Interviewer: The target is a DUF721 domain-containing protein from Porphyromonas: MVLLLILRTMRHYKTEKIGSLLQKKRYELDVLKLVKQYKELSTAWANIPDPTLQKIKVNHQITQDNTLQIVCPSSVALTYVRQRRDIIESSLRGFMSAHLIKSLEIIIK

The starting design is a 63-residue minibinder: DEEERVEEAIEVLRRRLGHLSPETKEFVRIVFRIVEEEDFNPNQAIQILVALAIFVVFISRNS

Here is the predicted structure of the unmutated complex.
């Protein structure tokens, strides 16, 4: 009986420690996921075959509800970028699918 | 301004690293370097630093 209690106690502590290590790893991976997402977004944007789009200084961000936002610096830029929505979506499709991004918004702030 | 907020967030986190393991400190330092060296906009940088803060809080409470 005592030996069985000892073995159950040791197994309980091992299970808790393993769970804590997994949660630590999860938080590490959450940090690295964001870094990876934004680096890959920068690369995917740079590959869009439109030289004028590359000259426009847009800000890219991903919201908590998995929306990619393209934030334009001016009304003129907003109009230009919106006119190219189809090529942007096509060029970013692989990135958006890989990162479970559901939609694209083109906005000004 | 937004870049000042990023630097402030880094300093807040840097002051809270004292009791962390060397491996954890190195991970945190690598993330700081990435945020400082990569061309992230301030909102992107803040998102990364918030995720890092959650990690630091979790580790501090379980060490």
């Amino acid at each position: 009986m005592v030996l069985l209690l000892i073995l159950r106690t040791m197994r309980h502590y091992k299970t808790e420690k393993i769970g804590s290590l997994l949660q630590k790893k999860r938080y590490e991976l959450d940090v690295l996921k964001l870094v990876k997402q934004y680096k890959e977004l920068s690369t995917a944007w740079a590959n869009i075959p439109d030289p004028t789009l590359q000259k426009i200084k847009v800000n890219h961000q991903i919201t908590q509800d998995n929306t990619l936002q393209i934030v334009c610096p001016s009304s003129v830029a907003l109009t230009y970028v919106r006119q190219r929505r189809d090529i942007i979506e096509s060029s970013l499709r692989g990135f958006m699918s890989a990162h479970l991004i559901k939609s694209l918004e083109i906005i000004i702030k | 301004d937004e870049e000042e907020r990023v630097e402030e967030a880094i300093e807040v986190l840097r002051r809270r690293l004292g009791h962390l393991s060397p491996e954890t400190k190195e991970f945190v330092r690598i993330v700081f370097r990435i945020v400082e060296e990569e061309d992230f906009n301030p909102n992107q940088a803040i998102q990364i630093l918030v995720a890092l803060a959650i990690f630091v809080v979790f580790i501090s409470r379980n060490s």

Where do they meet?

Designer: Mainly along a helical stretch of the target, where the binder's second and third helices cover hydrophobic Val31, Leu34 and Val35, flanked by Lys24, Tyr27, Tyr38 and Lys39. A target strand, Asn59 to Ile62, offers hydrogen bonds. All structures and outcomes here are computed predictions, untested by experiment. Each step is compared with the reference, the best design so far.

Interviewer: What happens with binder replacements Ile34Met, Ile48Ala, Ala51Asp and Phe55Ser?

Designer: The isoleucines touch target Val35, Ala51 meets target Val31, and Phe55 lies across target Lys24, Tyr27 and Glu28. The result is a large predicted loss, with no reliable pose. Removing hydrophobic bulk while adding a charge probably undermines the central patch.

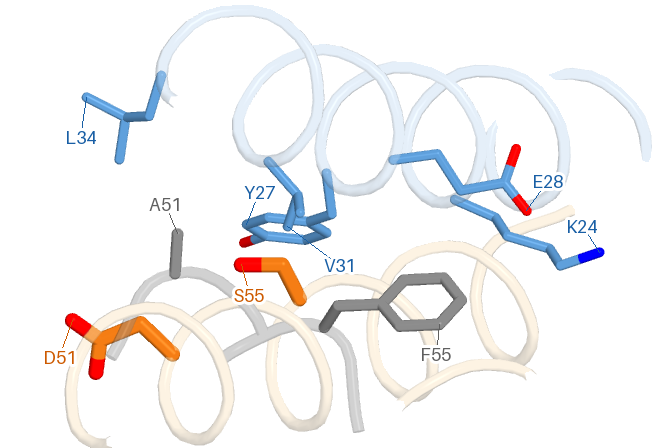
Ala51Asp and Phe55Ser, with old side chains gray, new ones orange, and target residues including Tyr27 and Val31 blue. Only one of the repeated predictions is pictured each time, with dashes for its possible hydrogen bonds; the description keeps to bonds found in a majority of the models.

Interviewer: And Val31Ala, Asn43Asp, Ile48Ser and Ala51Thr?

Designer: Binder Val31 and Ala51 meet the target's Val31, Ile48 covers its Leu34 and Val35, and Asn43 hydrogen-bonds to its Gln61. This ranks far lower and cannot be placed confidently, perhaps because alanine and serine leave the hydrophobic surface underfilled.

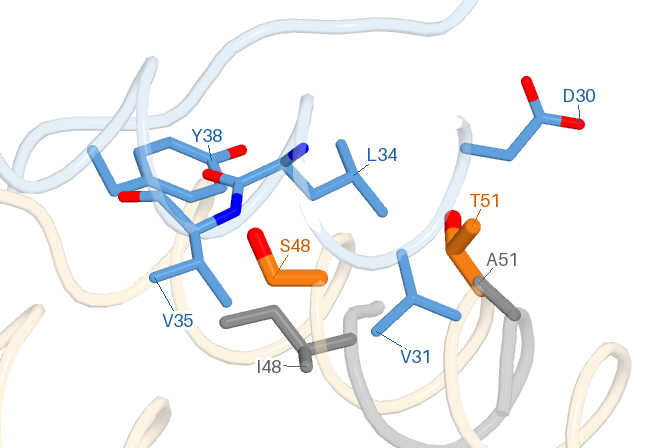
Ala51Thr and Ile48Ser near target Val31, Leu34 and Val35.

Interviewer: What about Glu38Met, Leu52Arg and Phe55Tyr?

Designer: Loop residue Glu38 forms a salt bridge with target Lys39, while Leu52 touches target Val31 and Phe55 target Tyr27. The predicted loss is large and the pose uncertain. Burying arginine's charge against valine is a plausible cause.

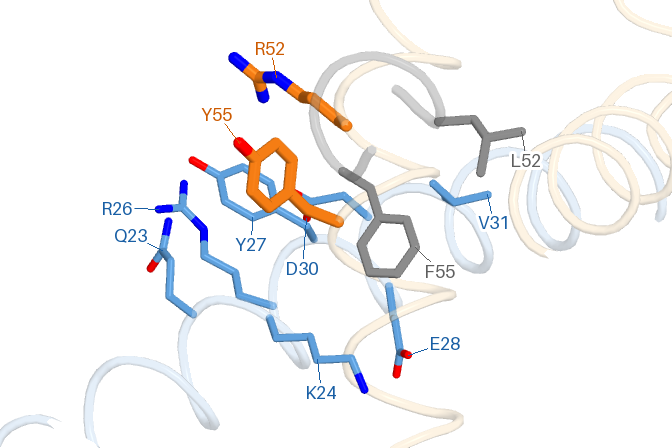
Phe55Tyr and Leu52Arg beside target Tyr27, Glu28 and Val31.

Interviewer: How do Phe27Trp, Ala51Leu and Phe55Val fare?

Designer: Phe27, on the second helix, rests against target Glu28, Val31 and Leu32, beside the patch that Ala51 and Phe55 cover. The design ranks much lower, without a dependable pose. Enlarging two side chains and shrinking another may spoil the fit, although all remain hydrophobic.

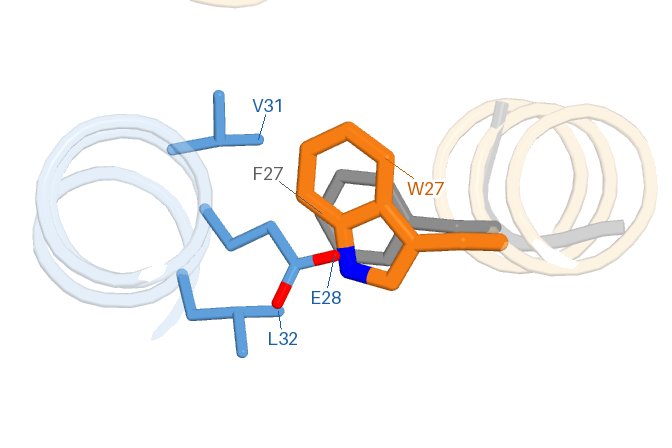
Phe27Trp with target Glu28, Val31 and Leu32.

Interviewer: And Phe27Leu, Asn43Tyr and Phe55Asp?

Designer: Both phenylalanines touch target Glu28, and Asn43 bonds to target Gln61. A large predicted loss follows, leaving no trustworthy placement. Two aromatic contacts are given up, and aspartate could repel that glutamate.

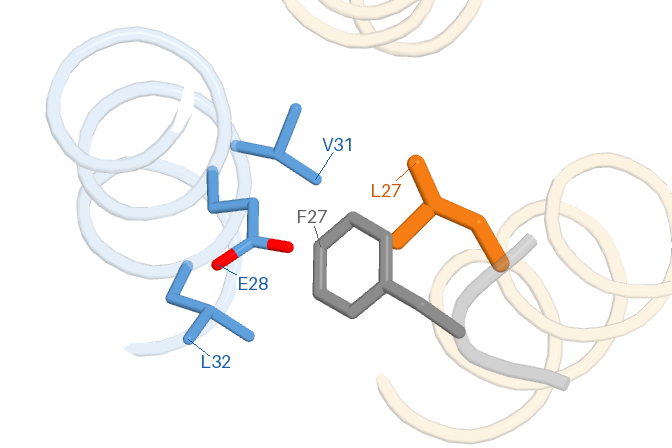
Phe27Leu with target Glu28, Val31 and Leu32.

Interviewer: What comes of Asn43Pro, Ala51Asn and Ile59Ala?

Designer: These third-helix residues contact target Gln61, Val31 and Lys24, respectively. The design ranks higher and becomes the reference. Pro43 sits against target Asn59 and Gln61, Asn51 meets target Leu34, and Ala59 still reaches target Lys24, which gains a hydrogen bond from binder Thr24. Proline may suit the start of the helix, but no replacement can be credited alone.

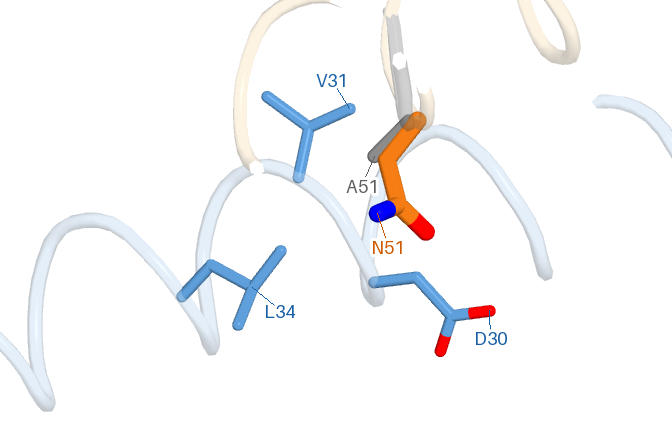
Ala51Asn near target Asp30, Val31 and Leu34.

Interviewer: From there, Thr24Glu, Phe27Asn, Ala53Thr and Phe55Lys?

Designer: Thr24 makes that new bond, Ala53 touches target Met10, and the phenylalanines flank target Glu28. This ranks far lower, with its placement unresolved. Exchanging both rings for polar side chains probably costs too much packing.

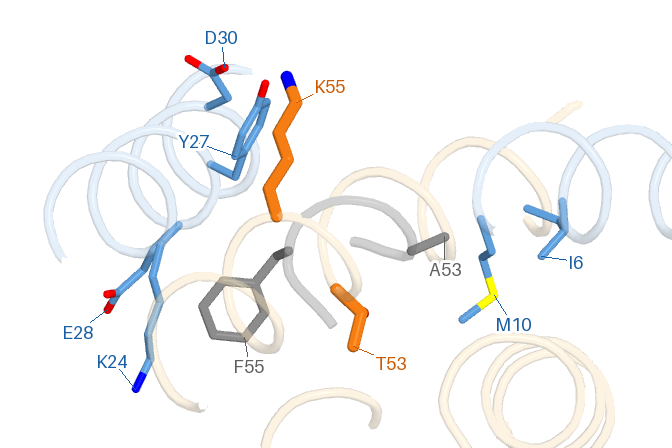
Phe55Lys and Ala53Thr near target Met10, Lys24 and Tyr27.

Interviewer: What about Leu13Phe, Phe40Val and Gln47Glu?

Designer: Leu13 touches target Ile6 and Met10, and Phe40 target Tyr38 and Lys39. Gln47 hydrogen-bonds to the target's Tyr38 and Ile62 backbone. The predicted loss is large, and no convincing pose emerges. Glutamate lacks glutamine's hydrogen-bond donor, which may break that network.

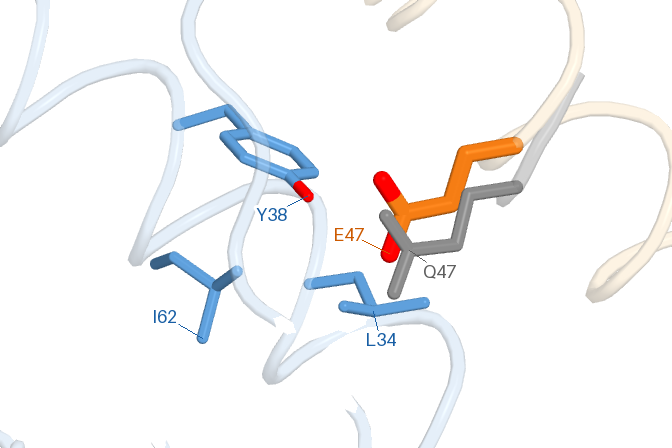
Gln47Glu with target Leu34, Tyr38 and Ile62.

Interviewer: And Glu38Phe, Ile54Lys and Phe58Ala?

Designer: Glu38 pairs with target Lys39, while Ile54 and Phe58 cover a patch including target Tyr13 and Tyr27. This is a predicted gain, and all three carry forward. Phe38 lies against target Lys39 and Ser42, Lys54 retains both tyrosines, and Ala58 touches target Lys24 and Tyr27. Binder Arg61 also reaches target Ile18. The new packing may outweigh the lost salt bridge.

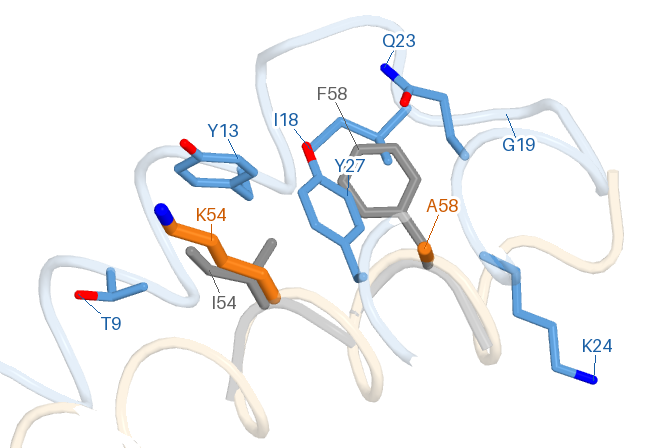
Phe58Ala and Ile54Lys near target Tyr13, Lys24 and Tyr27.

Interviewer: How about Leu13Val, Arg16Asn, Lys54Arg and Arg61Leu?

Designer: Leu13 and Arg16, on the first helix, touch target Met10. Lys54 meets those two tyrosines, and Arg61 bonds to the target backbone at Lys14 and Ile18. The design ranks much lower. Arg54 keeps only target Tyr27, the other three make no lasting contact, and binder Thr24 loses its hydrogen bond. These losses probably add up.

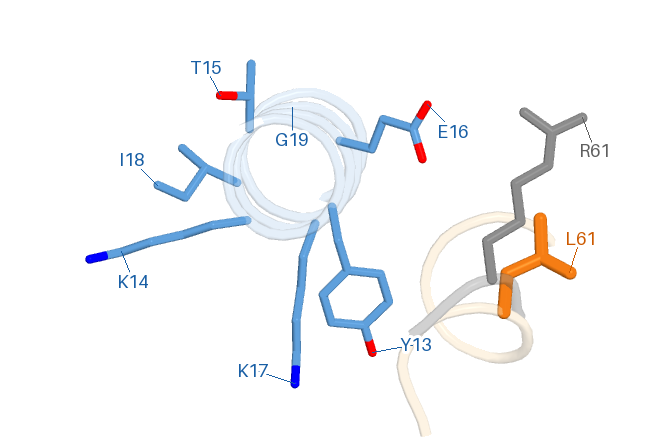
Arg61Leu beside target Lys14 and Ile18.

Interviewer: What do Arg5Phe, Phe40Lys and Asn51Met do?

Designer: Arg5 touches target Val2, Phe40 covers target Val35, Tyr38 and Lys39, and Asn51 meets target Leu34. They bring a large predicted loss and no credible pose. Lysine at 40 would remove an aromatic cover and could repel target Lys39.

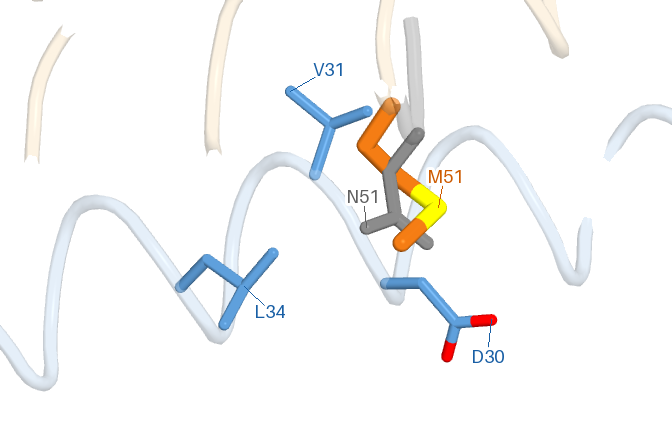
Asn51Met near target Asp30, Val31 and Leu34.

Interviewer: And Phe32Leu, Val50Ala and Asn62Ala?

Designer: Only Val50 has steady target contacts, with Leu5 and Ile6. This step ranks higher and gives a new reference. Ala62 meets target Ser20 and Leu21, and Ala58 adds target Gln23, while Leu32 and Ala50 have no stable partners. Closer packing at the third helix's end may compensate for contacts lost near the target's N-terminus.

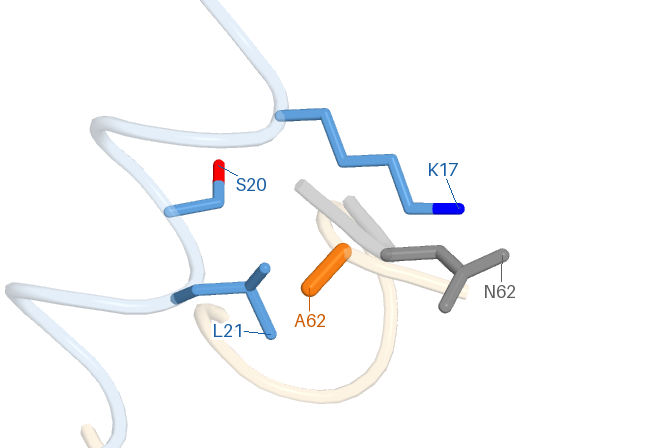
Asn62Ala with target Lys17, Ser20 and Leu21.

Interviewer: What follows from Asn41Ser, Gln47Asn and Lys54Leu?

Designer: Asn41 bonds to the target's His60 backbone, Gln47 bridges its Tyr38 and Ile62, and Lys54 touches its Tyr27. The predicted loss is large, with the pose in doubt. Asparagine keeps glutamine's amide but may be too short for the bridge.

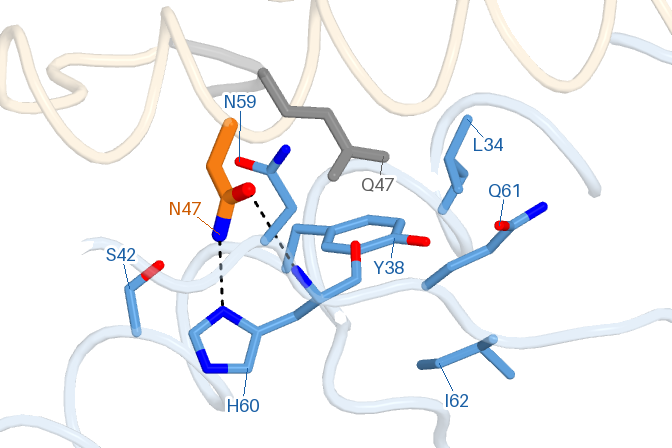
Gln47Asn near target Tyr38, Gln61 and Ile62.

Interviewer: And Phe27Tyr, Leu52Phe and Ser63Asn?

Designer: Phe27 and Leu52 both press against target Val31, while terminal Ser63 has no regular partner. This ranks far lower and lacks a reliable pose. The space around that valine may not accept an added hydroxyl or a bulkier side chain.

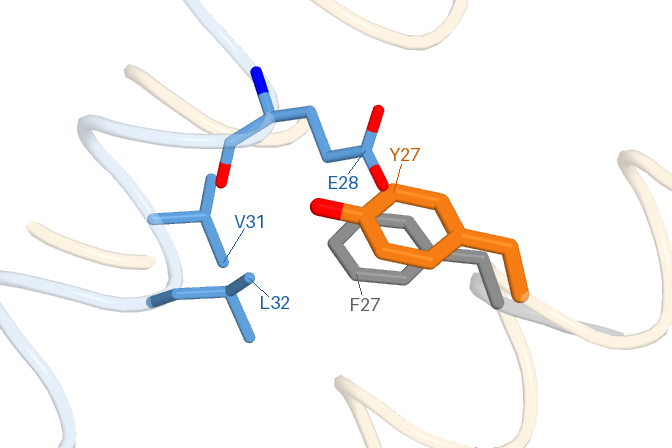
Phe27Tyr with target Glu28, Val31 and Leu32.

Interviewer: How do Phe38Tyr, Lys54Ile and Phe55Met compare?

Designer: Phe38 touches target Lys39 and Ser42, Lys54 target Tyr27, and Phe55 target Lys24, Tyr27 and Glu28. It is a large predicted loss. Ile54 adds contacts, but Tyr38 loses target Ser42, Met55 and Ala58 lose target Lys24, and Ala62 loses target Leu21. Isoleucine at 54 also appears in earlier references, so poorer seating without the Phe55 ring is a reasonable suspicion.

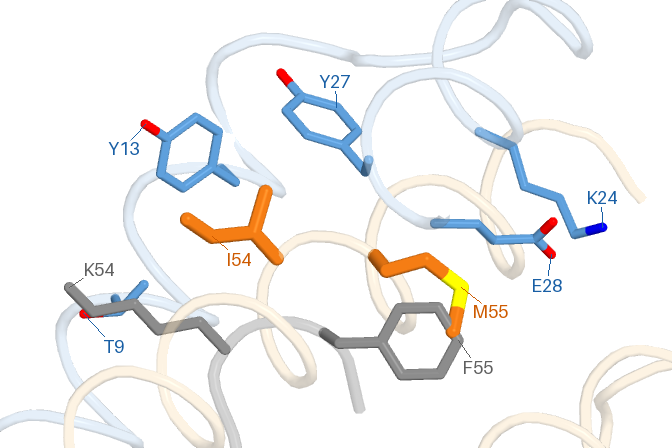
Phe55Met and Lys54Ile near target Tyr13, Lys24 and Tyr27.

Interviewer: What about Ile34Glu, Asn41Ser, Val57Arg and Ser63Gln?

Designer: Ile34 now only grazes target Val35 and Lys39, Asn41 contacts target Asn59 and His60, and the others have no steady partners. The outcome is a predicted gain, and all four are kept. Glu34 forms a salt bridge with target Lys39, possibly offsetting the backbone hydrogen bond that Ser41 gives up. Arg57 stays free and Gln63 brushes target Tyr13. Asn41Ser thus appears in both a gain and a loss, so it seems tolerable here.

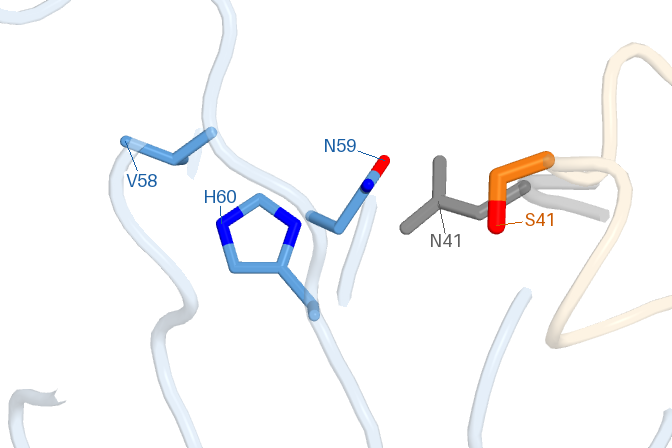
Asn41Ser beside target Val58, Asn59 and His60.

Interviewer: And Phe38Arg, Gln44Met and Gln47Phe?

Designer: Phe38 rests on target Lys39 and Ser42. Gln44 bonds to the target's His60 backbone, and Gln47 to its Tyr38, Gln61 and Ile62. The design ranks much lower. Met44 and Phe47 still touch the target but lose those hydrogen bonds, and Arg38 brings positive charge close to target Lys39. Both effects probably contribute.

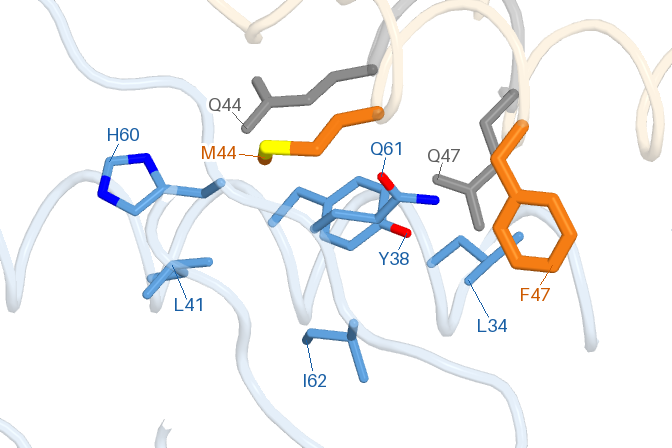
Gln47Phe and Gln44Met near target Leu34, Tyr38 and His60.

Interviewer: Which design ranks highest overall?

Designer: The reference from the Ile34Glu step. It ranks far above the start and has a confidently predicted interface: DEEERVEEAIEVLRRRLGHLSPETKEFVRIVLREVEEFDFSPPQAIQILANLAKFVRAASRAQ

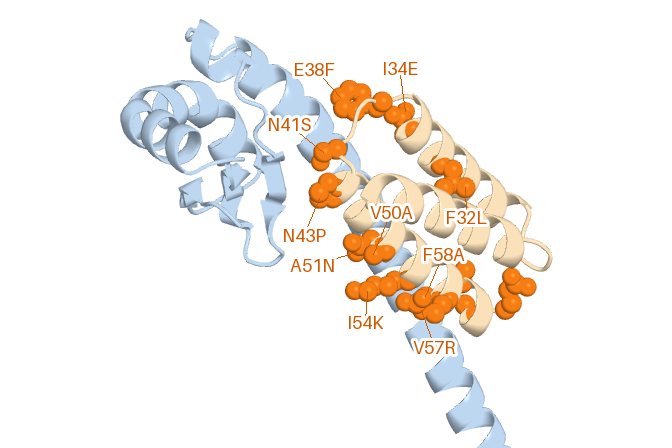
The final complex, with the target pale blue, the binder pale orange, and side chains that differ from the start as orange spheres.

Interviewer: What does this target want from a binder?

Designer: The predictions favor a closely fitted hydrophobic center: binder Phe27, Val31 and Leu52 around target Val31, Phe40 and Ile48 on target Val35, and Phe55 across target Lys24, Tyr27 and Glu28. Beside it, they favor glutamines at 44 and 47, whose amides reach the target strand, and Thr24 bonding to target Lys24.

At the edges, the preferred design meets target Lys39 with an acid at 34 and a phenyl ring at 38. It carries alanines at 58, 59 and 62, which may let the helices approach closely. Binder Asn51 and Lys54 suggest that some packing positions accept polar side chains.

The predictions argue against resizing or charging the hydrophobic center, replacing Phe55 or Gln47, and placing positive charge beside target Lys39. Since every step combines replacements, each of these preferences remains an inference.